Scientist: A proline sits in the loop near the N-terminus of our target, a bacterial GAF domain-containing protein, beside a helix rich in acidic residues. A 93-residue minibinder lays its first helix across this site.

The target sequence is: MSFDIPDLTGSITERYADLADAARGLVSGESDRIANAANLSALVYHSLPQLNWVGFYLYDGTELVVGPFQGKPACIRIPLDRGVCGAAARTRETQRVADVHAVPDHIACDGDSRSELVIPLVARDQLIGVFDLDSPVTDRFTAADQAGLEAIAAVFVESLG

The starting binder is: SRMKYKNILTMFVRLFFGKIARAFKEYRDGEITKKELDEALEEVRQEMIKVFKGYGYTDDEIEEIFQLMVKFGSIPGVDFDAALKEIVELVLR

Predicted complex (target, then binder):
Amino acid sequence: MSFDIPDLTGSITERYADLADAARGLVSGESDRIANAANLSALVYHSLPQLNWVGFYLYDGTELVVGPFQGKPACIRIPLDRGVCGAAARTRETQRVADVHAVPDHIACDGDSRSELVIPLVARDQLIGVFDLDSPVTDRFTAADQAGLEAIAAVFVESLG
Amino acid sequence: SRMKYKNILTMFVRLFFGKIARAFKEYRDGEITKKELDEALEEVRQEMIKVFKGYGYTDDEIEEIFQLMVKFGSIPGVDFDAALKEIVELVLR
Repeated sequence: MSFDIPDLTGSITERYADLADAARGLVSGESDRIANAANLSALVYHSLPQLNWVGFYLYDGTELVVGPFQGKPACIRIPLDRGVCGAAARTRETQRVADVHAVPDHIACDGDSRSELVIPLVARDQLIGVFDLDSPVTDRFTAADQAGLEAIAAVFVESLG
Repeated sequence: SRMKYKNILTMFVRLFFGKIARAFKEYRDGEITKKELDEALEEVRQEMIKVFKGYGYTDDEIEEIFQLMVKFGSIPGVDFDAALKEIVELVLR
């Protein structure tokens, strides 16, 4: 049996609406954060083009620790004072980086990555972690991609209850 | 009962119903023609056949699910969550 992945077509707005619907269905009735992070990483990684890493880093009270992901092996731990992921966690604001080679404190976990989008995950004023996406193409993530993927991150946070 | 696939089937139900509801809204708003609506609905129908056949649904079951989605999608201001619940219940029975 082939395991089907949604075929996203149409405008960027339509594709992200479809992706959000798929994400809501995929996590429906489940609150385990590892299960939902794993399935959402797979959904996004296989549904959108030109991504070489999609995953979660989860906050352990001190630093970010790699959680479920799709892609090549990654840095295990990221301190909150380092890198694009650290900046997202520390500031609680999405970091959209057009060229990681132009970022002085970028942590190069995958040498093929050229652009990055990191979305903080916050529930009830508590940092849960970050949703991190890498692309081997510069400027892969537009404002529309950011808005669409922030909606996916919200699906994850809401699934936790 | 297809409960062991609940999350995957619910993912596809939300996707397909979302596409159908959006197509009807675009038609009501004058953004697409009746022909374009009919083409969009047929495209969803064909995607549903491909997906649900893989989970052991019959052609009759797939048609029943599709027609329920079209029924709800065609209603202006439909309660989306209530409609989804009913469609998911049909899919998982």

What kind of evidence do we have?

Colleague: Every structure and outcome here is computed, and nothing about binding has been measured. In the starting model, the binder touches the target's loop at Phe3, Asp4 and that proline, Pro6, and the target's helix from Asp18 to Leu26.

Scientist: What does Leu15Gly do in the binder's first helix?

Colleague: Predicted affinity falls sharply. Leu15 rests against the target's Pro6 and Asp18, whereas the glycine mutant cannot be placed with confidence. Glycine removes the side chain and makes a helix more flexible, and either effect could be responsible.

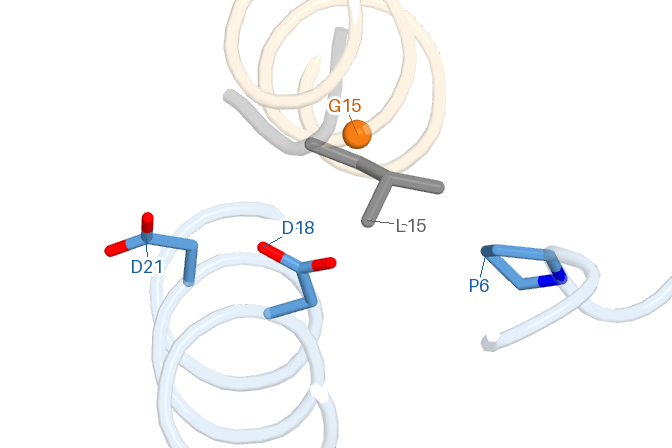
Binder edit Leu15Gly, with the old side chain in gray, the new residue in orange, and target residues Pro6, Asp18 and Asp21 in blue. The close-ups each come from a single predicted structure, whose polar contacts are dashed; the discussion ignores those that don't recur across predictions.

Scientist: And Lys19Glu, one turn along?

Colleague: It is predicted to destabilize the complex greatly. Lys19 forms a salt bridge with the target's Asp18, and with glutamate no reliable arrangement emerges. The likely cause is that an attraction gives way to repulsion between negative charges.

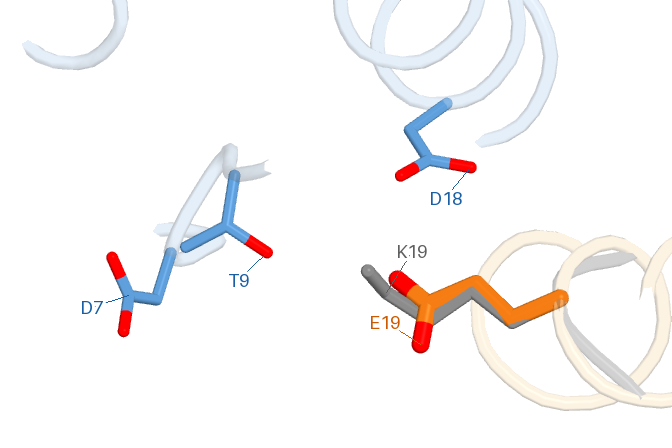
Binder edit Lys19Glu, overlaid on the earlier design's pose, with target residues Asp7, Thr9 and Asp18.

Scientist: How does Ile8Asn fare, earlier in that helix?

Colleague: It underperforms badly in silico. Ile8 makes a hydrophobic contact with the target's Phe3, and the mutant's position is uncertain. Asparagine's polar amide is probably a poor substitute for hydrocarbon against that ring.

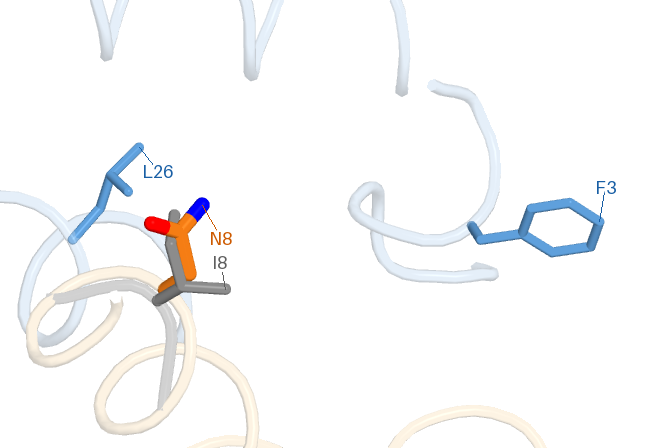
Binder edit Ile8Asn, with target residues Phe3 and Leu26.

Scientist: What about Arg14Ile, in the middle of the helix?

Colleague: The modelled interaction gets much weaker. Arg14 lies along the target's Asp21, Arg24 and Gly25, but the isoleucine mutant has no dependable binding mode. A short side chain that branches close to the backbone may be unable to span that surface.

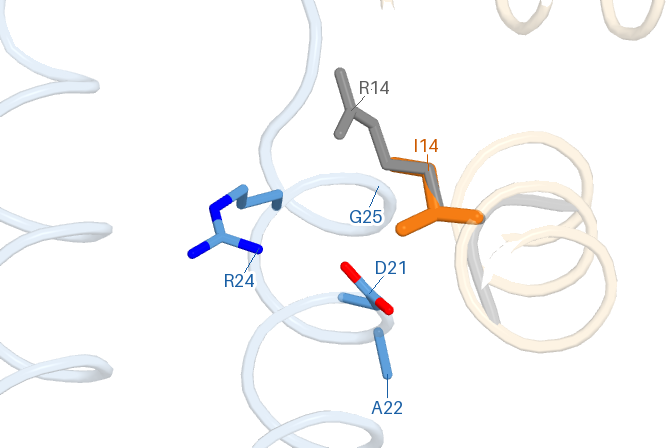
Binder edit Arg14Ile, overlaid on the earlier design's pose, with target residues Asp21, Ala22, Arg24 and Gly25.

Scientist: What happens with Asn7Ile, near the helix's beginning?

Colleague: It is predicted to be deleterious, though less severely. Asn7 only grazes the target's Gly25 and Leu26, yet the mutant loses a well-defined placement. Such light contacts do not explain the result. The starting binder remains the best design so far.

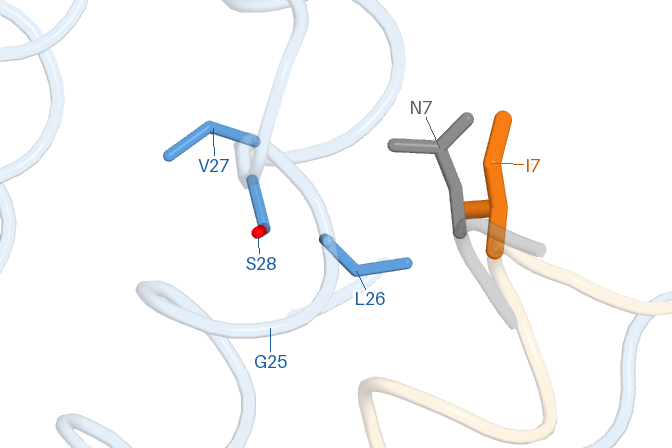
Binder edit Asn7Ile, with target residues Gly25, Leu26, Val27 and Ser28.

Scientist: Back at binder position 14, how does Arg14Phe compare?

Colleague: Predicted affinity drops steeply. Arginine's contacts with the target's Asp21, Arg24 and Gly25 give way to an uncertain complex. A wholly nonpolar ring may be ill suited to a patch with charged side chains, a drawback isoleucine would share.

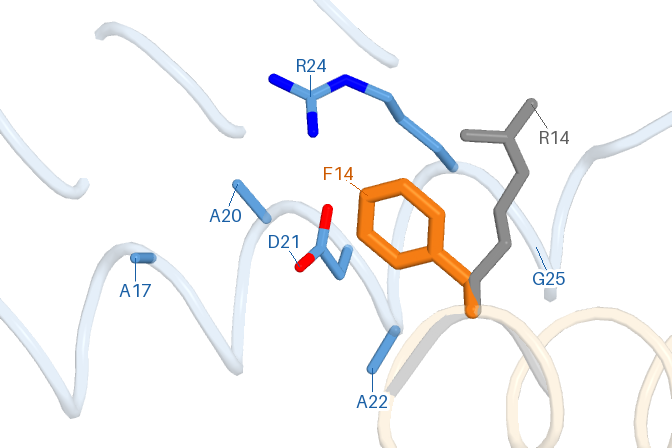
Binder edit Arg14Phe, overlaid on the earlier design's pose, with target residues including Asp21, Arg24 and Gly25.

Scientist: And Leu15Phe, next door?

Colleague: It is predicted to stabilize the complex greatly, and this mutant becomes the best design so far. Phe15 meets the same target residues as leucine, Pro6 and Asp18. Elsewhere, binder Phe12 gains contact with target Ile5, and binder Arg22 with target Glu14. Aromatic rings often stack well against proline, and the larger side chain plausibly fills the space between the target's loop and helix better. That would also fit the loss with glycine.

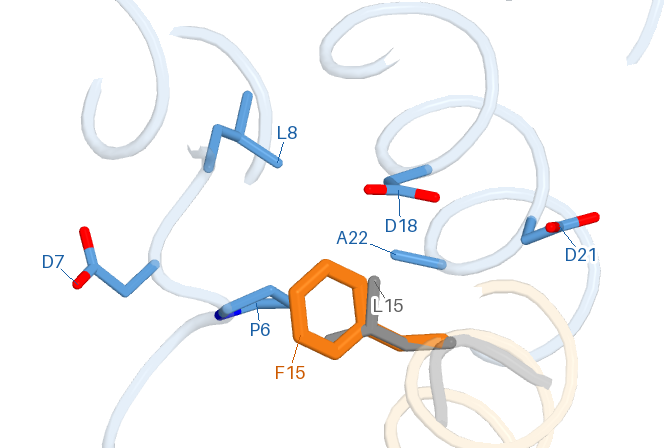
Binder edit Leu15Phe, with target residues including Pro6, Asp18 and Ala22.

Scientist: With Phe15 carried forward, what does Phe12Leu do, a turn earlier?

Colleague: The modelled interaction becomes far weaker. Phe12 now covers Asp4, Ile5 and Pro6 in the target's loop, while the leucine mutant yields no trustworthy complex. Leucine is hydrophobic too, so the missing feature may be the broad, flat face of the ring.

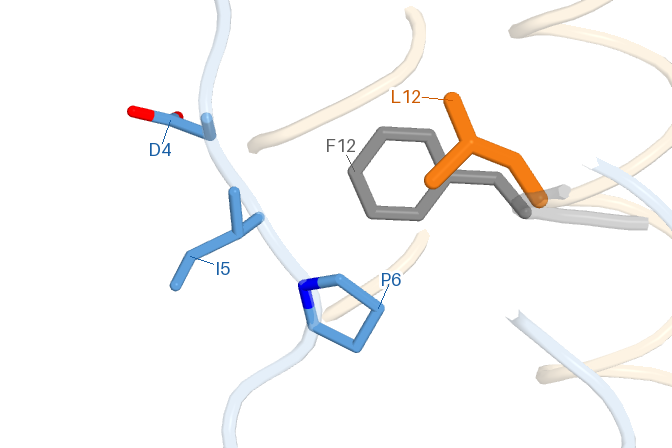
Binder edit Phe12Leu, overlaid on the earlier design's pose, with target residues Asp4, Ile5 and Pro6.

Scientist: What about the adjacent edit, Met11Ile?

Colleague: That is predicted to be strongly deleterious. Met11 touches both Pro6 in the target's loop and Ala22 and Leu26 in its helix. With isoleucine, the binder's placement is unresolved. A slender, flexible methionine can probably reach between those residues where a shorter, branched side chain cannot.

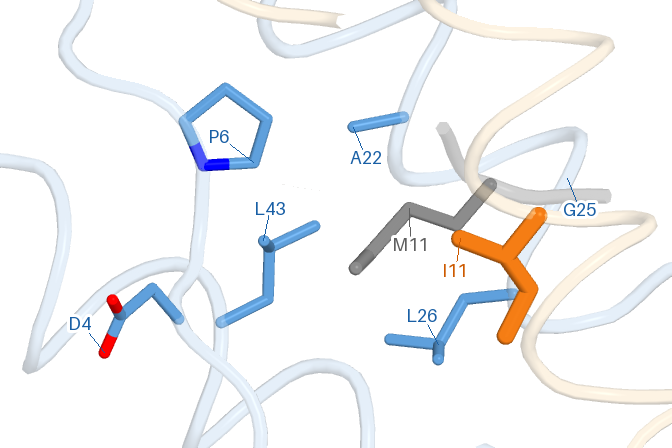
Binder edit Met11Ile, with target residues including Pro6, Ala22 and Leu26.

Scientist: How does the binder respond to Arg14Lys?

Colleague: Its predicted affinity falls a long way. Arginine lies against the target's Asp21, Arg24 and Gly25, and the lysine mutant has no convincing fit. Positive charge alone is apparently insufficient here, perhaps because lysine lacks arginine's flat, hydrogen-bonding end.

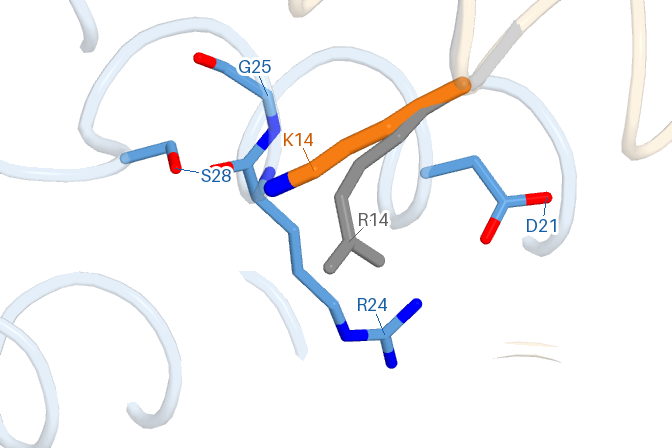
Binder edit Arg14Lys, overlaid on the earlier design's pose, with target residues Asp21, Arg24, Gly25 and Ser28.

Scientist: And Met11Leu?

Colleague: It underperforms the best design so far by a wide margin in silico. Methionine nestles among the target's Pro6, Ala22 and Leu26, but leucine's contacts cannot be assigned reliably. Leucine suits helices well, so branching or reduced reach is a likelier shared explanation for this mutant and the isoleucine one than a disturbed helix.

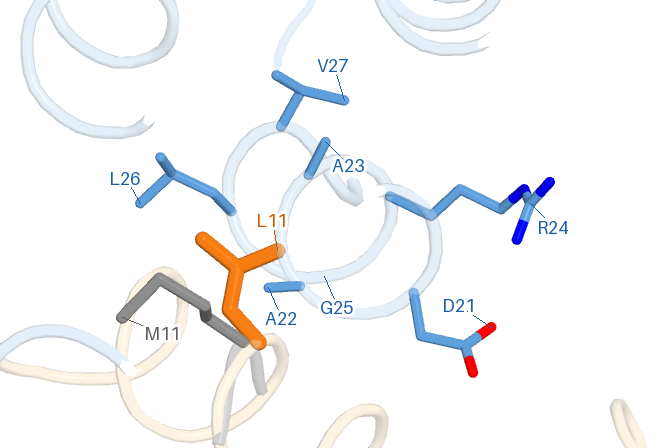
Binder edit Met11Leu, overlaid on the earlier design's pose, with target residues including Ala22, Gly25 and Leu26.

Scientist: What comes of Phe12Trp?

Colleague: It is predicted to destabilize the complex severely. Phenylalanine's fit against the target's Asp4, Ile5 and Pro6 is replaced by an ill-defined arrangement. The double ring may be too bulky. Together with the leucine result, this suggests that the loop selects for size and shape.

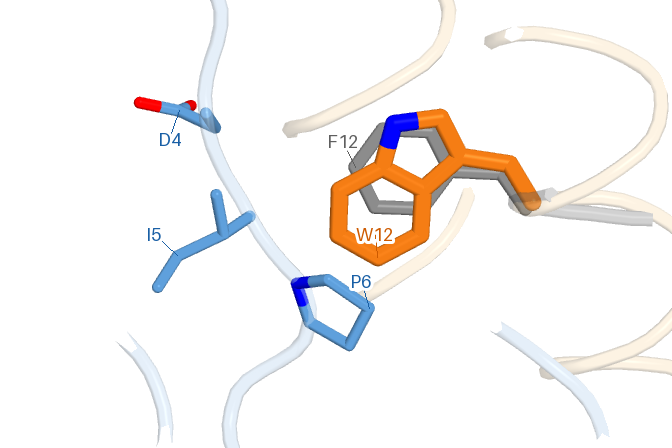
Binder edit Phe12Trp, overlaid on the earlier design's pose, with target residues Asp4, Ile5 and Pro6.

Scientist: Farther along the first helix, what does Glu26Lys do?

Colleague: Predicted affinity rises, so Lys26 joins Phe15 in the best design so far. Glu26 sits near the target's Glu14, negative beside negative, whereas lysine forms a salt bridge with it. Binder Arg22 also shifts, leaving target Glu14 to touch Ala17 and form a salt bridge with Asp21. Turning repulsion into attraction probably explains the gain, and the rearranged arginine may contribute.

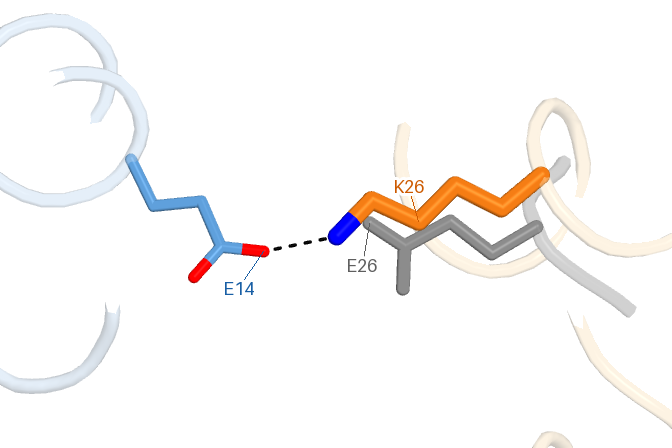
Binder edit Glu26Lys, with target residue Glu14.

Scientist: How does Met11Ile fare on this updated binder?

Colleague: The modelled interaction again gets much weaker. Methionine still links the target's Pro6, Ala22 and Leu26, and isoleucine again leaves the complex uncertain. The new salt bridges do not seem to make up for a poor fit here.

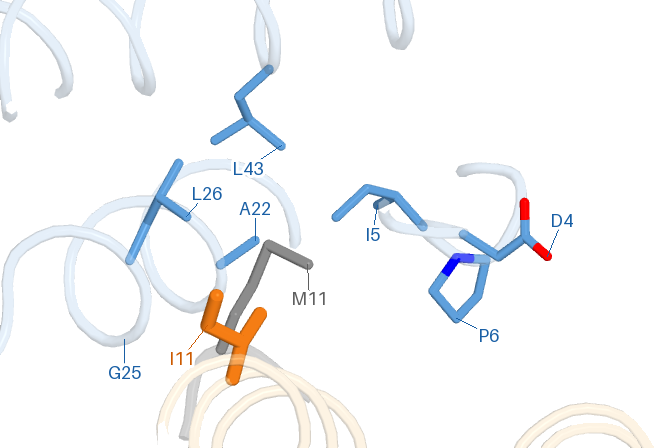
Binder edit Met11Ile, with target residues including Ile5, Pro6, Ala22 and Leu26.

Scientist: And Lys26Arg?

Colleague: It is predicted to be neutral, and lysine stays. Arginine keeps the salt bridge with the target's Glu14, although binder Tyr5 loses its contact with target Phe3. Charge appears to matter more than exact shape at position 26, unlike at position 14.

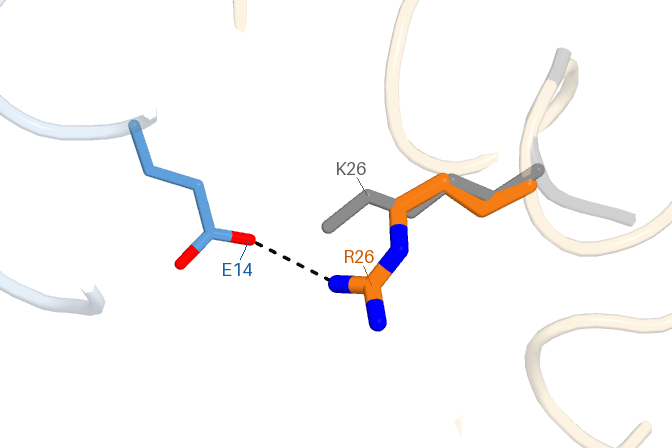
Binder edit Lys26Arg, with target residue Glu14.

Scientist: What does Arg14Tyr do?

Colleague: This mutant outperforms the best design so far in silico and takes its place. Tyrosine keeps the contacts with the target's Asp21, Arg24 and Gly25 while removing a positive charge close to Arg24. Like arginine, it combines a flat surface with a polar tip, a combination that isoleucine, phenylalanine and lysine lack, which may explain the pattern. However, the phenylalanine mutant has neither Phe15 nor Lys26, so the comparison does not isolate tyrosine's hydroxyl group.

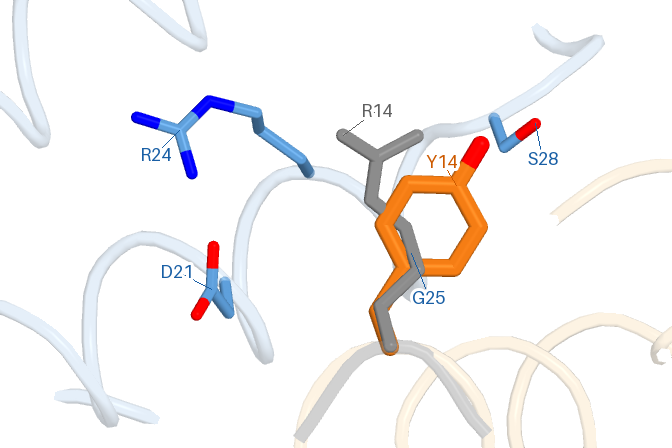
Binder edit Arg14Tyr, with target residues Asp21, Arg24, Gly25 and Ser28.

Scientist: What about Glu47Ala, in the binder's second helix?

Colleague: Predicted affinity is essentially unchanged, so the edit is not kept. Glu47 lies near the similarly charged Asp7 of the target, and alanine makes no persistent contact. That repulsion may be too weak to matter, and alanine offers no attraction in its place.

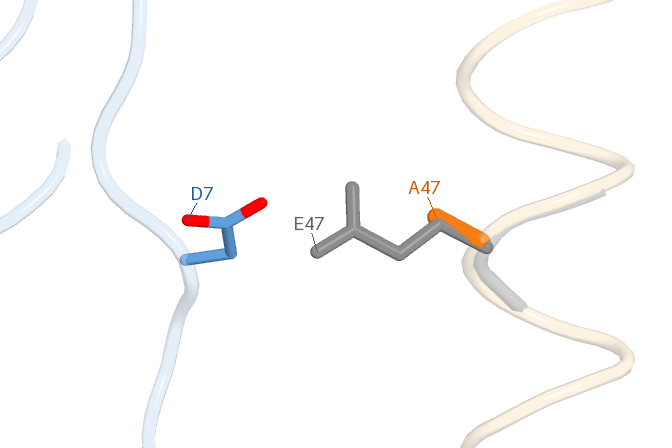
Binder edit Glu47Ala, with target residue Asp7.

Scientist: Which design comes out best overall?

Colleague: The one carrying Leu15Phe, Glu26Lys and Arg14Tyr. It far outperforms the starting binder in silico, and its interface is predicted with confidence.

Its sequence is: SRMKYKNILTMFVYFFFGKIARAFKKYRDGEITKKELDEALEEVRQEMIKVFKGYGYTDDEIEEIFQLMVKFGSIPGVDFDAALKEIVELVLR

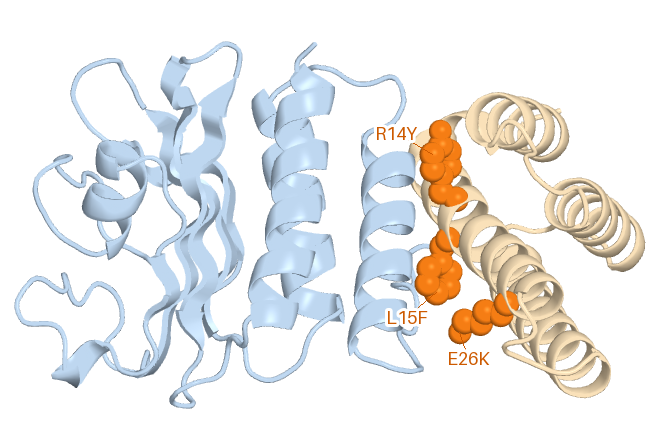
The whole final complex, with the target in pale blue, the binder in pale orange, and the changed binder side chains Tyr14, Phe15 and Lys26 as orange spheres.

Scientist: So what does this target want from a binder?

Colleague: The predictions favor a helix with closely fitted hydrophobic side chains followed by a positive stretch. In the hydrophobic part, binder Ile8 meets target Phe3, while an unbranched Met11 and the rings of Phe12 and Phe15 gather around target Pro6. Binder position 14 seems to need a flat side chain with a polar tip, with uncharged tyrosine preferred beside target Arg24. In the positive stretch, binder Lys19 pairs with target Asp18, Arg22 with target Asp18 and Asp21, and lysine or arginine at 26 with target Glu14.

The predictions disfavor glutamate at binder positions 19 and 26, branched replacements for Met11, leucine or tryptophan at 12, and glycine at 15. They also weigh against asparagine at 8, isoleucine at 7, and lysine or wholly nonpolar residues at 14. Overall, they favor matching shape around the target's proline and complementing charge along its acidic helix.